User: The target is a bacterial cytidine deaminase: MDHDTLIEAARRAREHAYAPYSRFKVGAAVVTHDGRVFEGCNVENGSYGLSNCAERTALFTAIAAGCRPGDFAALAVIGDTPGPIAPCGACRQVMVELGGPALPVVLANLAGARQETTAAQLLPGAFRL

The starting design is an antibody Fv: VH: QVQLKQSDAELVKPGASVKISCKASGYDDTRYLMHWVKQKPEQGLDWIGYILPSKGLAKYNEKFKDKVTLTADKSSSTASMHLNSLTSEDSAVYFCKRRDKNHGYWGQGTTLTVSS VL: DILMTQSHKFMSTSVGDRVSITCKASQDVSNEFAWYQQKPGRSPKVLIYSATNRVTGVPDRFTGSGSGTDFTLTISNVQSEDLTDYFCQQHELFILTFGVGTKLELK

Here is the predicted structure of the unmutated complex.
Amino acid sequence: MDHDTLIEAARRAREHAYAPYSRFKVGAAVVTHDGRVFEGCNVENGSYGLSNCAERTALFTAIAAGCRPGDFAALAVIGDTPGPIAPCGACRQVMVELGGPALPVVLANLAGARQETTAAQLLPGAFRL
Amino acid sequence: QVQLKQSDAELVKPGASVKISCKASGYDDTRYLMHWVKQKPEQGLDWIGYILPSKGLAKYNEKFKDKVTLTADKSSSTASMHLNSLTSEDSAVYFCKRRDKNHGYWGQGTTLTVSS
Amino acid sequence: DILMTQSHKFMSTSVGDRVSITCKASQDVSNEFAWYQQKPGRSPKVLIYSATNRVTGVPDRFTGSGSGTDFTLTISNVQSEDLTDYFCQQHELFILTFGVGTKLELK
């Protein structure tokens, strides 16, 4: 899946975000090496530690559908930010764990700005057990 | 196991439009991309584009952008390709294909003949 | 666009021989690469995915090798049913381009 189409999948997923507390909506989409696409949006909770980011929602959905670490070809994330959105630290750690350090990641905003990077570049020196 | 069944061969006149369909039978996962490919005997295989049936998102080869429209109806597990303003250059065999973890199901092909 | 070049449109061989079909990509496609077989009047059939992995059910006489820009399909102990067409394909970002094919013929 080319990056423009993956970003569009993420943008459409963002429209479903449940973000009553921050009002900040994020969408994500991940594609597997065999061309299977999973989407996510952020889902907030009044108990702050129970909130879940769009990136994790997409990746967890893929794992629940039977994907395994190493199956992912690219991840896109989009939000309404002045420049390309920045994933939080927890999402960066999950990206490295599930997608591997070489996972291509495309970060975008709603105005057409984008940054192409990798999971490793987003989280240098990632924690590993 | 998935089987892709394409619509029957078409004989059409120049200037007409045609719709070629591709129905998935067996387990169908609308999260998989469906590709379309054109084959002319002496020019090999040409990628037309893909569609993500779950979202109706399509990507086109620029060569076919003004010729082709891709759609999908996930309730019937059917992807469709609409070709407009047909000319003799559109005469070919057209395939749908889908990747999976074991890399691929192809439809049987649909022969399109554009003749006056 | 990424061009896929198969340098030989025709190759002659005999049953029992070893033959190698080559394909060159115009830029690095990593292992986003497959080999297909197509018999006359039939749909293409994938033989090798990810450059080197044989599809289940494909005979082990078919071997894929290479990465990046230079790829090879090797057929050891050629059988009469192998005398048909072979295409390479890249799928970087799921944008597909194909080689023009190599027809394997009886010498």
């Amino acid at each position: 899946m080319d990056h423009d189409t993956l970003i569009e999948a993420a943008r459409r997923a963002r429209e479903h975000a449940y973000a009553p507390y921050s009002r900040f909506k994020v969408g994500a989409a991940v594609v597997t090496h065999d061309g299977r696409v999973f989407e996510g949006c952020n889902v907030e909770n009044g108990s702050y530690g129970l909130s879940n980011c769009a990136e994790r929602t997409a990746l967890f959905t893929a794992i629940a559908a039977g994907c395994r670490p190493g199956d992912f070809a690219a991840l896109a994330v989009i939000g309404d930010t002045p420049g390309p959105i920045a994933p939080c630290g927890a999402c960066r750690q999950v990206m490295v764990e599930l997608g591997g350090p070489a996972l291509p990641v495309v970060l975008a905003n709603l105005a057409g700005a984008r940054q192409e990077t990798t999971a490793a570049q987003l989280l240098p020196g990632a924690f590993r057990l | 196991q998935v089987q892709l069944k394409q619509s029957d061969a078409e004989l059409v006149k120049p200037g007409a439009s045609v719709k070629i369909s591709c129905k998935a039978s067996g387990y169908d996962d609308t999260r998989y991309l469906m590709h379309w490919v054109k084959q002319k005997p002496e020019q090999g295989l040409d990628w037309i584009g893909y569609i993500l049936p779950s979202k109706g998102l399509a990507k086109y080869n620029e060569k076919f952008k003004d010729k082709v429209t891709l759609t999908a109806d996930k309730s019937s597990s059917t992807a469709s390709m609409h070709l407009n303003s047909l000319t003799s250059e559109d005469s070919a065999v057209y395939f749908c294909k889908r990747r999976d973890k074991n890399h691929g199901y192809w439809g049987q092909g649909t022969t399109l003949t554009v003749s006056s | 666009d990424i061009l896929m070049t198969q340098s030989h449109k025709f190759m002659s061989t005999s049953v029992g021989d070893r033959v190698s079909i080559t394909c060159k990509a115009s830029q690095d496609v990593s292992n986003e690469f497959a080999w297909y077989q197509q018999k006359p009047g039939r749909s293409p059939k994938v033989l090798i995915y990810s450059a080197t992995n044989r599809v289940t059910g494909v005979p082990d006489r078919f071997t894929g090798s290479g990465s990046g820009t230079d790829f090879t399909l090797t057929i050891s102990n050629v059988q009469s049913e192998d005398l048909t067409d072979y295409f390479c394909q890249q799928h970087e970002l799921f944008i597909l381009t194909f080689g023009v094919g190599t027809k394997l013929e009886l010498k």

How does it sit?

Advisor: Every structure and effect here comes from computational prediction, not measurement. H: and L: mark the antibody's heavy and light chains, each numbered sequentially; unprefixed residues are the target's.

CDR-H1 runs along the target strand from Gly35 to Phe38, making backbone hydrogen bonds. CDR-H2 covers the N-terminal helix, CDR-H3 meets the His33–Asp34 loop, and CDR-L3 lies against Met1 and Val31.

User: What would you expect H:Y32V/H:S54T/H:L57F to do to binding?

Advisor: Probably weaken it greatly, with no reliable pose predicted. Valine cannot reproduce H:Tyr32's hydrogen bond to Asp34, and phenylalanine may crowd the helix where H:Leu57 fits against Thr5, Glu8, Ala9 and Arg12. H:Ser54 has no steady contact to lose. The starting design remains the working design.

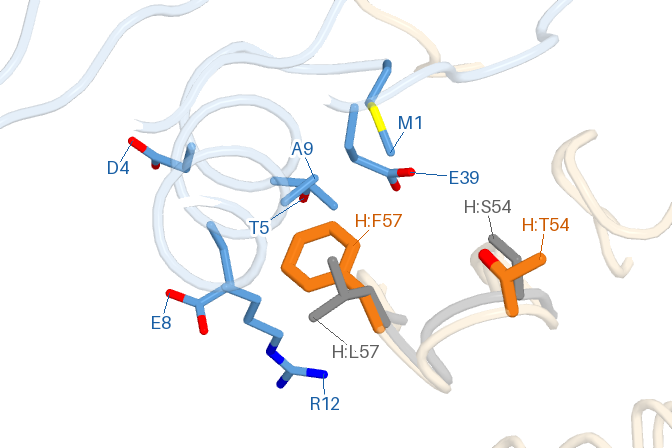
H:L57F and H:S54T overlaid on the earlier pose near Thr5, Arg12 and Glu39, with old side chains gray, new ones orange and target residues blue. Dashes in these pictures mark polar contacts in a single prediction; the description keeps to bonds found in a majority of the models.

User: Which direction does binding move with H:L33E/H:D100N/L:L93F?

Advisor: Sharply downward in the prediction, which settles on no pose. H:Leu33 touches Met1 and Gly35, a greasy setting likely to disfavor glutamate. L:Leu93 makes backbone hydrogen bonds with Met1 and Asp2, which a bulkier ring might disturb. H:Asp100 only grazes Asp34. The candidate is dropped.

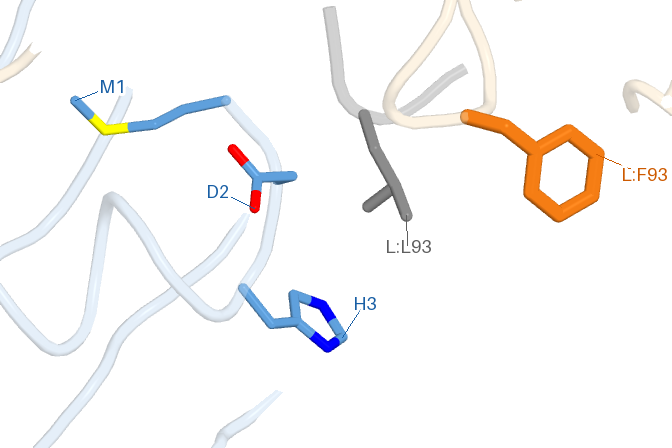
L:L93F overlaid on the earlier pose beside Met1, Asp2 and His3.

User: With H:D29T/H:R99K/L:L93P, is the binder stronger or weaker?

Advisor: Neither; predicted binding is comparable, so the working design stays. Threonine gives up H:Asp29's salt bridge with Arg36, and lysine loses H:Arg99's hydrogen bond to the His33 backbone. L:Pro93, lacking an amide hydrogen, trades leucine's backbone bonds for nonpolar contact with Met1, Val31 and Ala73. Gains and losses may cancel.

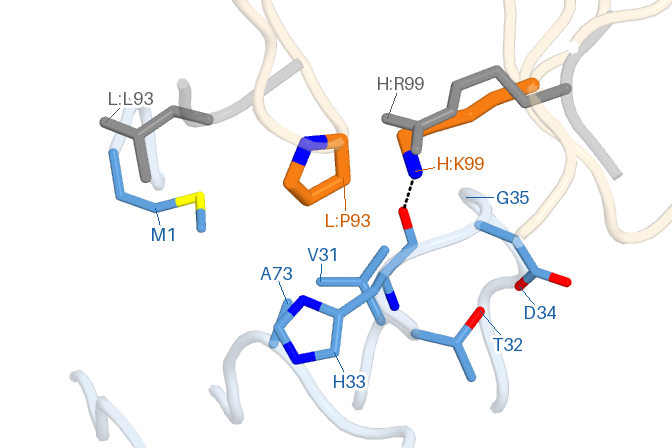
L:L93P and H:R99K near Met1, Val31, Asp34 and Ala73, with the old binder overlaid on the new pose.

User: What should H:K55N/L:E32R/L:L93P do, if anything?

Advisor: Probably nothing, and it is not kept. H:Asn55 retains lysine's backbone bond to Arg12 and adds a hydrogen bond to Glu39, while L:Arg32, like glutamate, just brushes His33. L:Pro93 again rests against Met1 and Val31, but H:Leu33 loses its backbone pairing with Gly35.

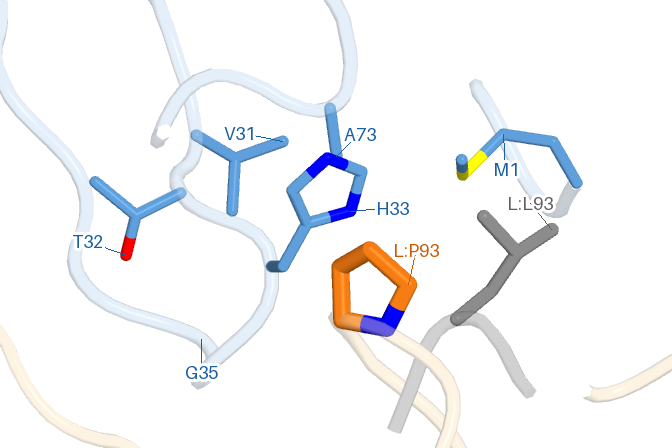
L:L93P near Met1 and Val31, with the old binder overlaid on the new pose.

User: Where does binding go with H:Y50R/H:K59F/L:L93F?

Advisor: Far downward, by prediction, without a dependable pose, so nothing carries forward. H:Tyr50 hydrogen-bonds to Asp2 and covers Met1 and Thr5, a combination arginine may not match. Phenylalanine cannot replace H:Lys59's salt bridge with Asp2. L:Phe93 recurs, but its share is not separable.

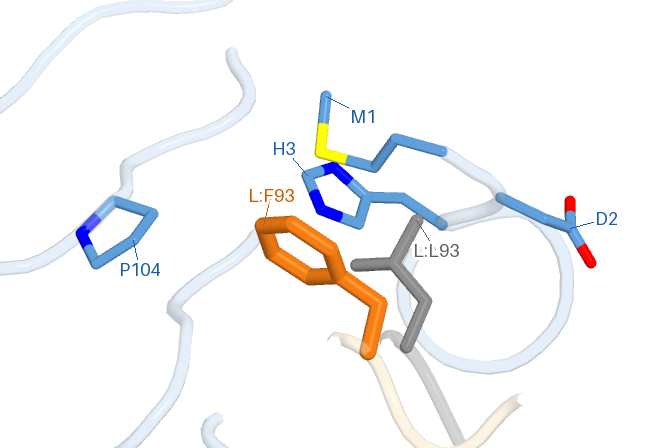
L:L93F beside Met1, Asp2, His3 and Pro104.

User: Would you call H:S54K/H:K55E/L:E32Y stronger or weaker?

Advisor: Stronger, as predicted, and it becomes the working design. H:Lys54 forms a salt bridge with Glu39, which serine did not reach, and H:Arg31 now pairs with Glu39 too. H:Glu55 keeps the backbone bond to Arg12 but sits close to Glu39's like charge, which those positive neighbors may offset. L:Tyr32 only skims His33.

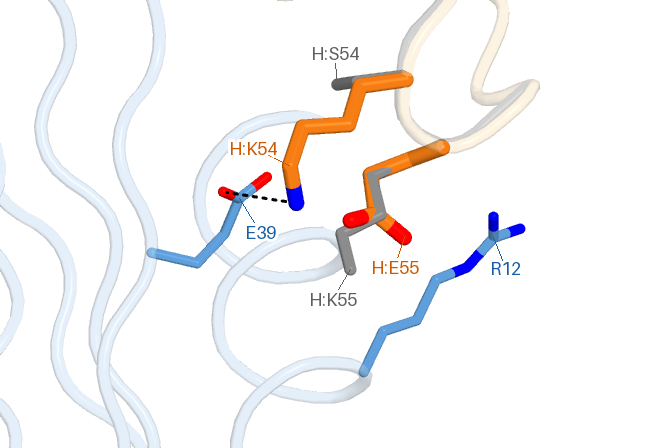
H:K55E and H:S54K beside Arg12 and Glu39.

User: What do you expect from H:Y27D/H:Y32H/H:L52G?

Advisor: Probably much weaker binding, with no trustworthy pose, so it is set aside. Glycine removes the side chain that H:Leu52 lays against Met1 and Val37, possibly leaving a hollow. Histidine may not span Asp34 and Arg36 as H:Tyr32 does. H:Tyr27 is marginal, just grazing Arg36.

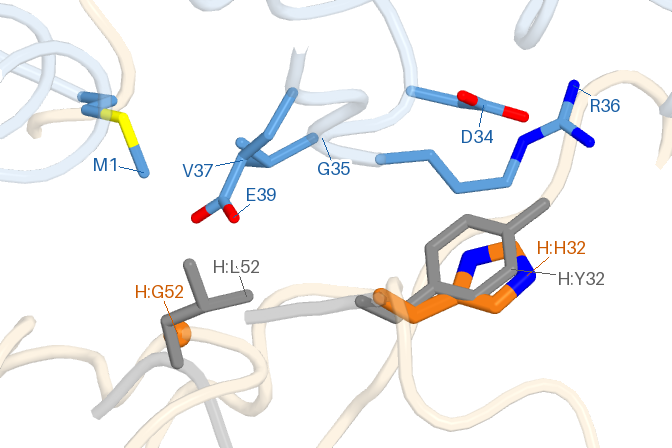
H:Y32H and H:L52G near Met1, Asp34, Arg36 and Val37.

User: Which way does H:R31S/H:L52I/L:L93F move binding?

Advisor: Steeply downward in the model, which cannot place the antibody reliably. Serine is too short to copy H:Arg31's reach to Phe38 and Glu39. Isoleucine stays hydrophobic but branches nearer the backbone, perhaps fitting Val37 poorly. L:Phe93 appears again, still alongside other replacements. The working design stands.

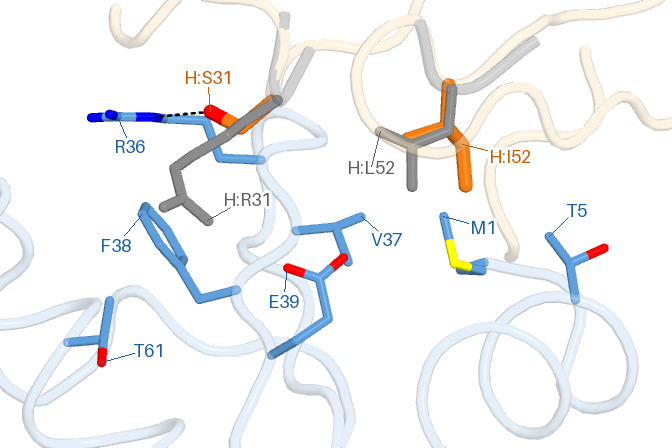
H:R31S and H:L52I near Met1, Val37, Phe38 and Glu39.

User: Is H:Y50V/H:L52S/L:F94R a stronger or weaker binder?

Advisor: Much weaker by prediction, with its pose unresolved, and it is discarded. All three original residues touch Met1. Valine and serine shrink that nonpolar cover, and arginine brings charge to where L:Phe94 meets Met1 and Val31, plausibly disrupting a hydrophobic cluster.

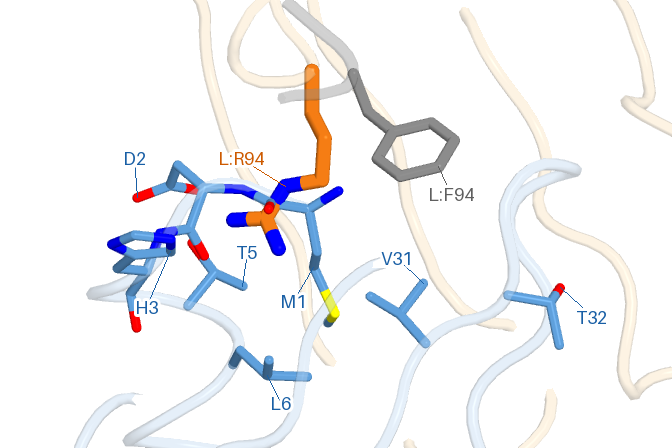
L:F94R overlaid on the earlier pose near Met1, Leu6 and Val31.

User: What would H:Y27K/H:E55R/H:L57D do to binding?

Advisor: Probably weaken it severely; no credible pose emerges, and it is not adopted. Aspartate puts a charge in H:Leu57's place on the helix, near Glu8. H:Arg55 might repel Arg12, although lysine was tolerated there in the starting design. H:Lys27 replaces a residue with little contact.

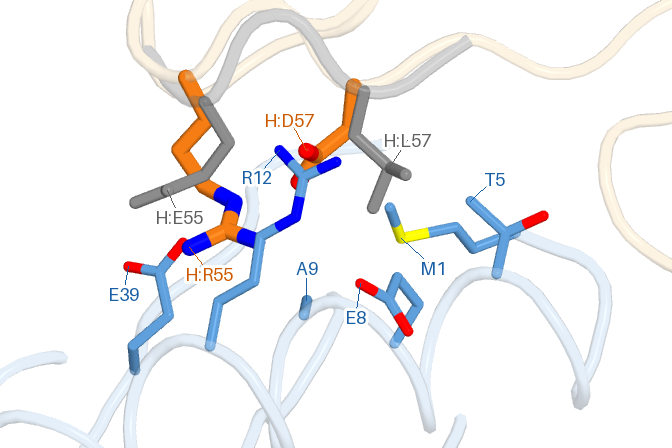
H:E55R and H:L57D overlaid on the earlier pose near Glu8, Arg12 and Glu39.

User: Which direction with H:Y27R/H:D29S/L:F94I?

Advisor: Far downward in predicted binding, so the working design holds. L:Ile94 touches only Val31, whereas phenylalanine also reaches Met1 and His33 through Gly35. H:Ser29 loses the Arg36 salt bridge, H:Arg27 finds no steady partner, and H:Tyr32 leaves Asp34. An earlier candidate lost that bridge without a net cost, which casts more suspicion on losing the aromatic ring.

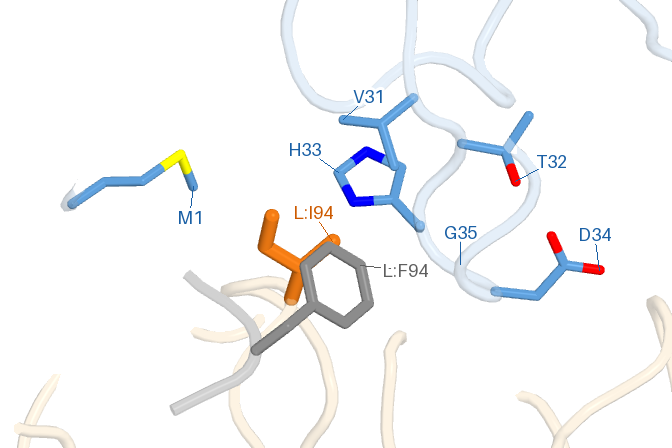
L:F94I beside Met1, Val31 and His33 through Gly35.

User: Stronger or weaker with H:D100Y/L:E92D/L:L93P?

Advisor: Stronger in the prediction, making this the working design. H:Tyr100 hardly contacts Asp34 but removes a like charge beside it. L:Asp92 reaches Met1, where glutamate had no steady contact, and L:Pro93 exchanges backbone bonds for contact with Met1, Val31 and Ala73. Salt bridges also appear from H:Glu55 to Arg12 and H:Lys59 to Asp4. Earlier proline candidates were flat, so proline alone cannot take the credit.

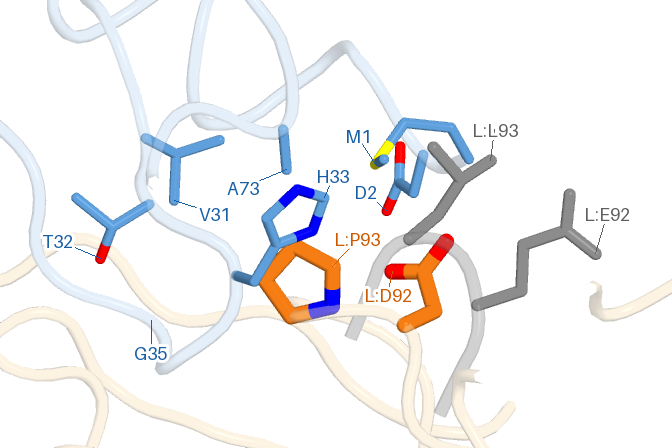
L:L93P and L:E92D near Met1, Val31 and Ala73, with the old binder overlaid on the new pose.

User: What would you expect H:K54E/L:D92Y/L:P93L to do?

Advisor: Probably weaken binding, so it is left behind. H:Glu54 forfeits the Glu39 salt bridge and may be repelled, while L:Tyr92 loses Met1. L:Leu93 regains backbone bonds to Met1 and Asp2 but leaves Val31 and Ala73. The bridges to Arg12 and Asp4 also disappear.

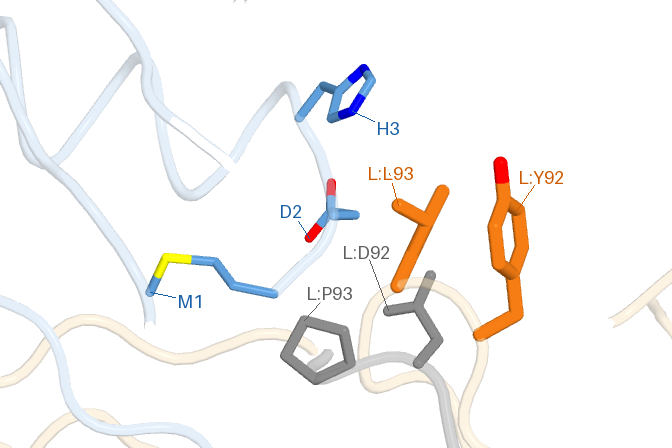
L:P93L and L:D92Y near Met1, Asp2 and His3, with the old binder overlaid on the new pose.

User: Where does H:R99K/L:V55L/L:I95S take binding?

Advisor: Upward, according to the prediction, and it becomes the working design. H:Lys99 stays against Asp34 without arginine's bond to His33, L:Ser95 loses isoleucine's contact with Asp2, and L:55 has no steady contact either way. H:Tyr32 also leaves Asp34. These contacts do not explain the gain.

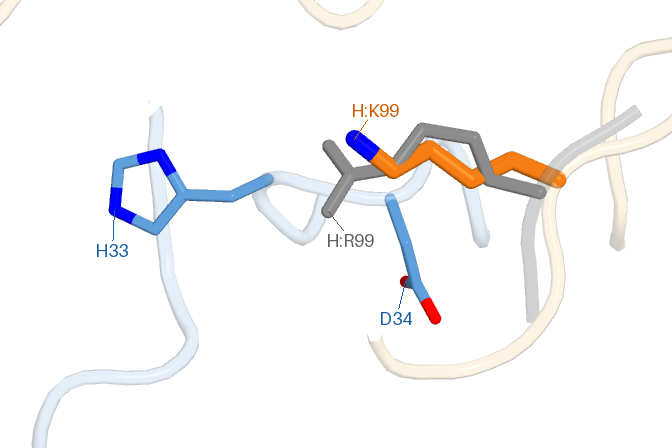
H:R99K beside His33 and Asp34.

User: Which design is best overall?

Advisor: That one, with a confidently modelled interface and much stronger predicted binding than the start. It carries H:S54K/H:K55E/H:R99K/H:D100Y and L:E32Y/L:V55L/L:E92D/L:L93P/L:I95S.

Its sequence is: VH: QVQLKQSDAELVKPGASVKISCKASGYDDTRYLMHWVKQKPEQGLDWIGYILPKEGLAKYNEKFKDKVTLTADKSSSTASMHLNSLTSEDSAVYFCKRKYKNHGYWGQGTTLTVSS VL: DILMTQSHKFMSTSVGDRVSITCKASQDVSNYFAWYQQKPGRSPKVLIYSATNRLTGVPDRFTGSGSGTDFTLTISNVQSEDLTDYFCQQHDPFSLTFGVGTKLELK

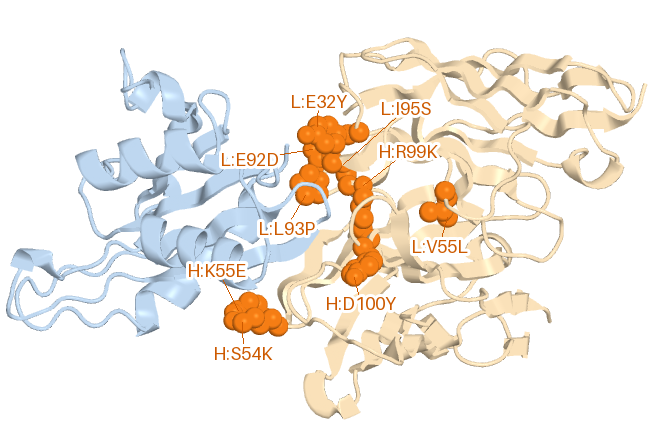
The final complex, with the target pale blue, the binder pale orange and side chains that differ from the start as orange spheres.

User: What does this target want from a binder?

Advisor: Replacements came in groups, so individual roles are inferred. The predictions favor nonpolar cover: L:Pro93 and aromatic L:Phe94 around Met1 and Val31, H:Leu52 on Val37, and H:Leu57 and H:Tyr50 on the helix. H:Arg31 and H:Leu33 pair with the strand backbone, and H:Tyr32 lies against Arg36.

Around these, they favor complementary charges: H:Arg31 and H:Lys54 for Glu39, H:Lys59 for Asp2 and Asp4, and H:Glu55 for Arg12. They disfavor acids at H:54 and H:100, phenylalanine at L:93, and shrinking or charging the hydrophobic side chains at H:33, H:50, H:52, H:57 and L:94.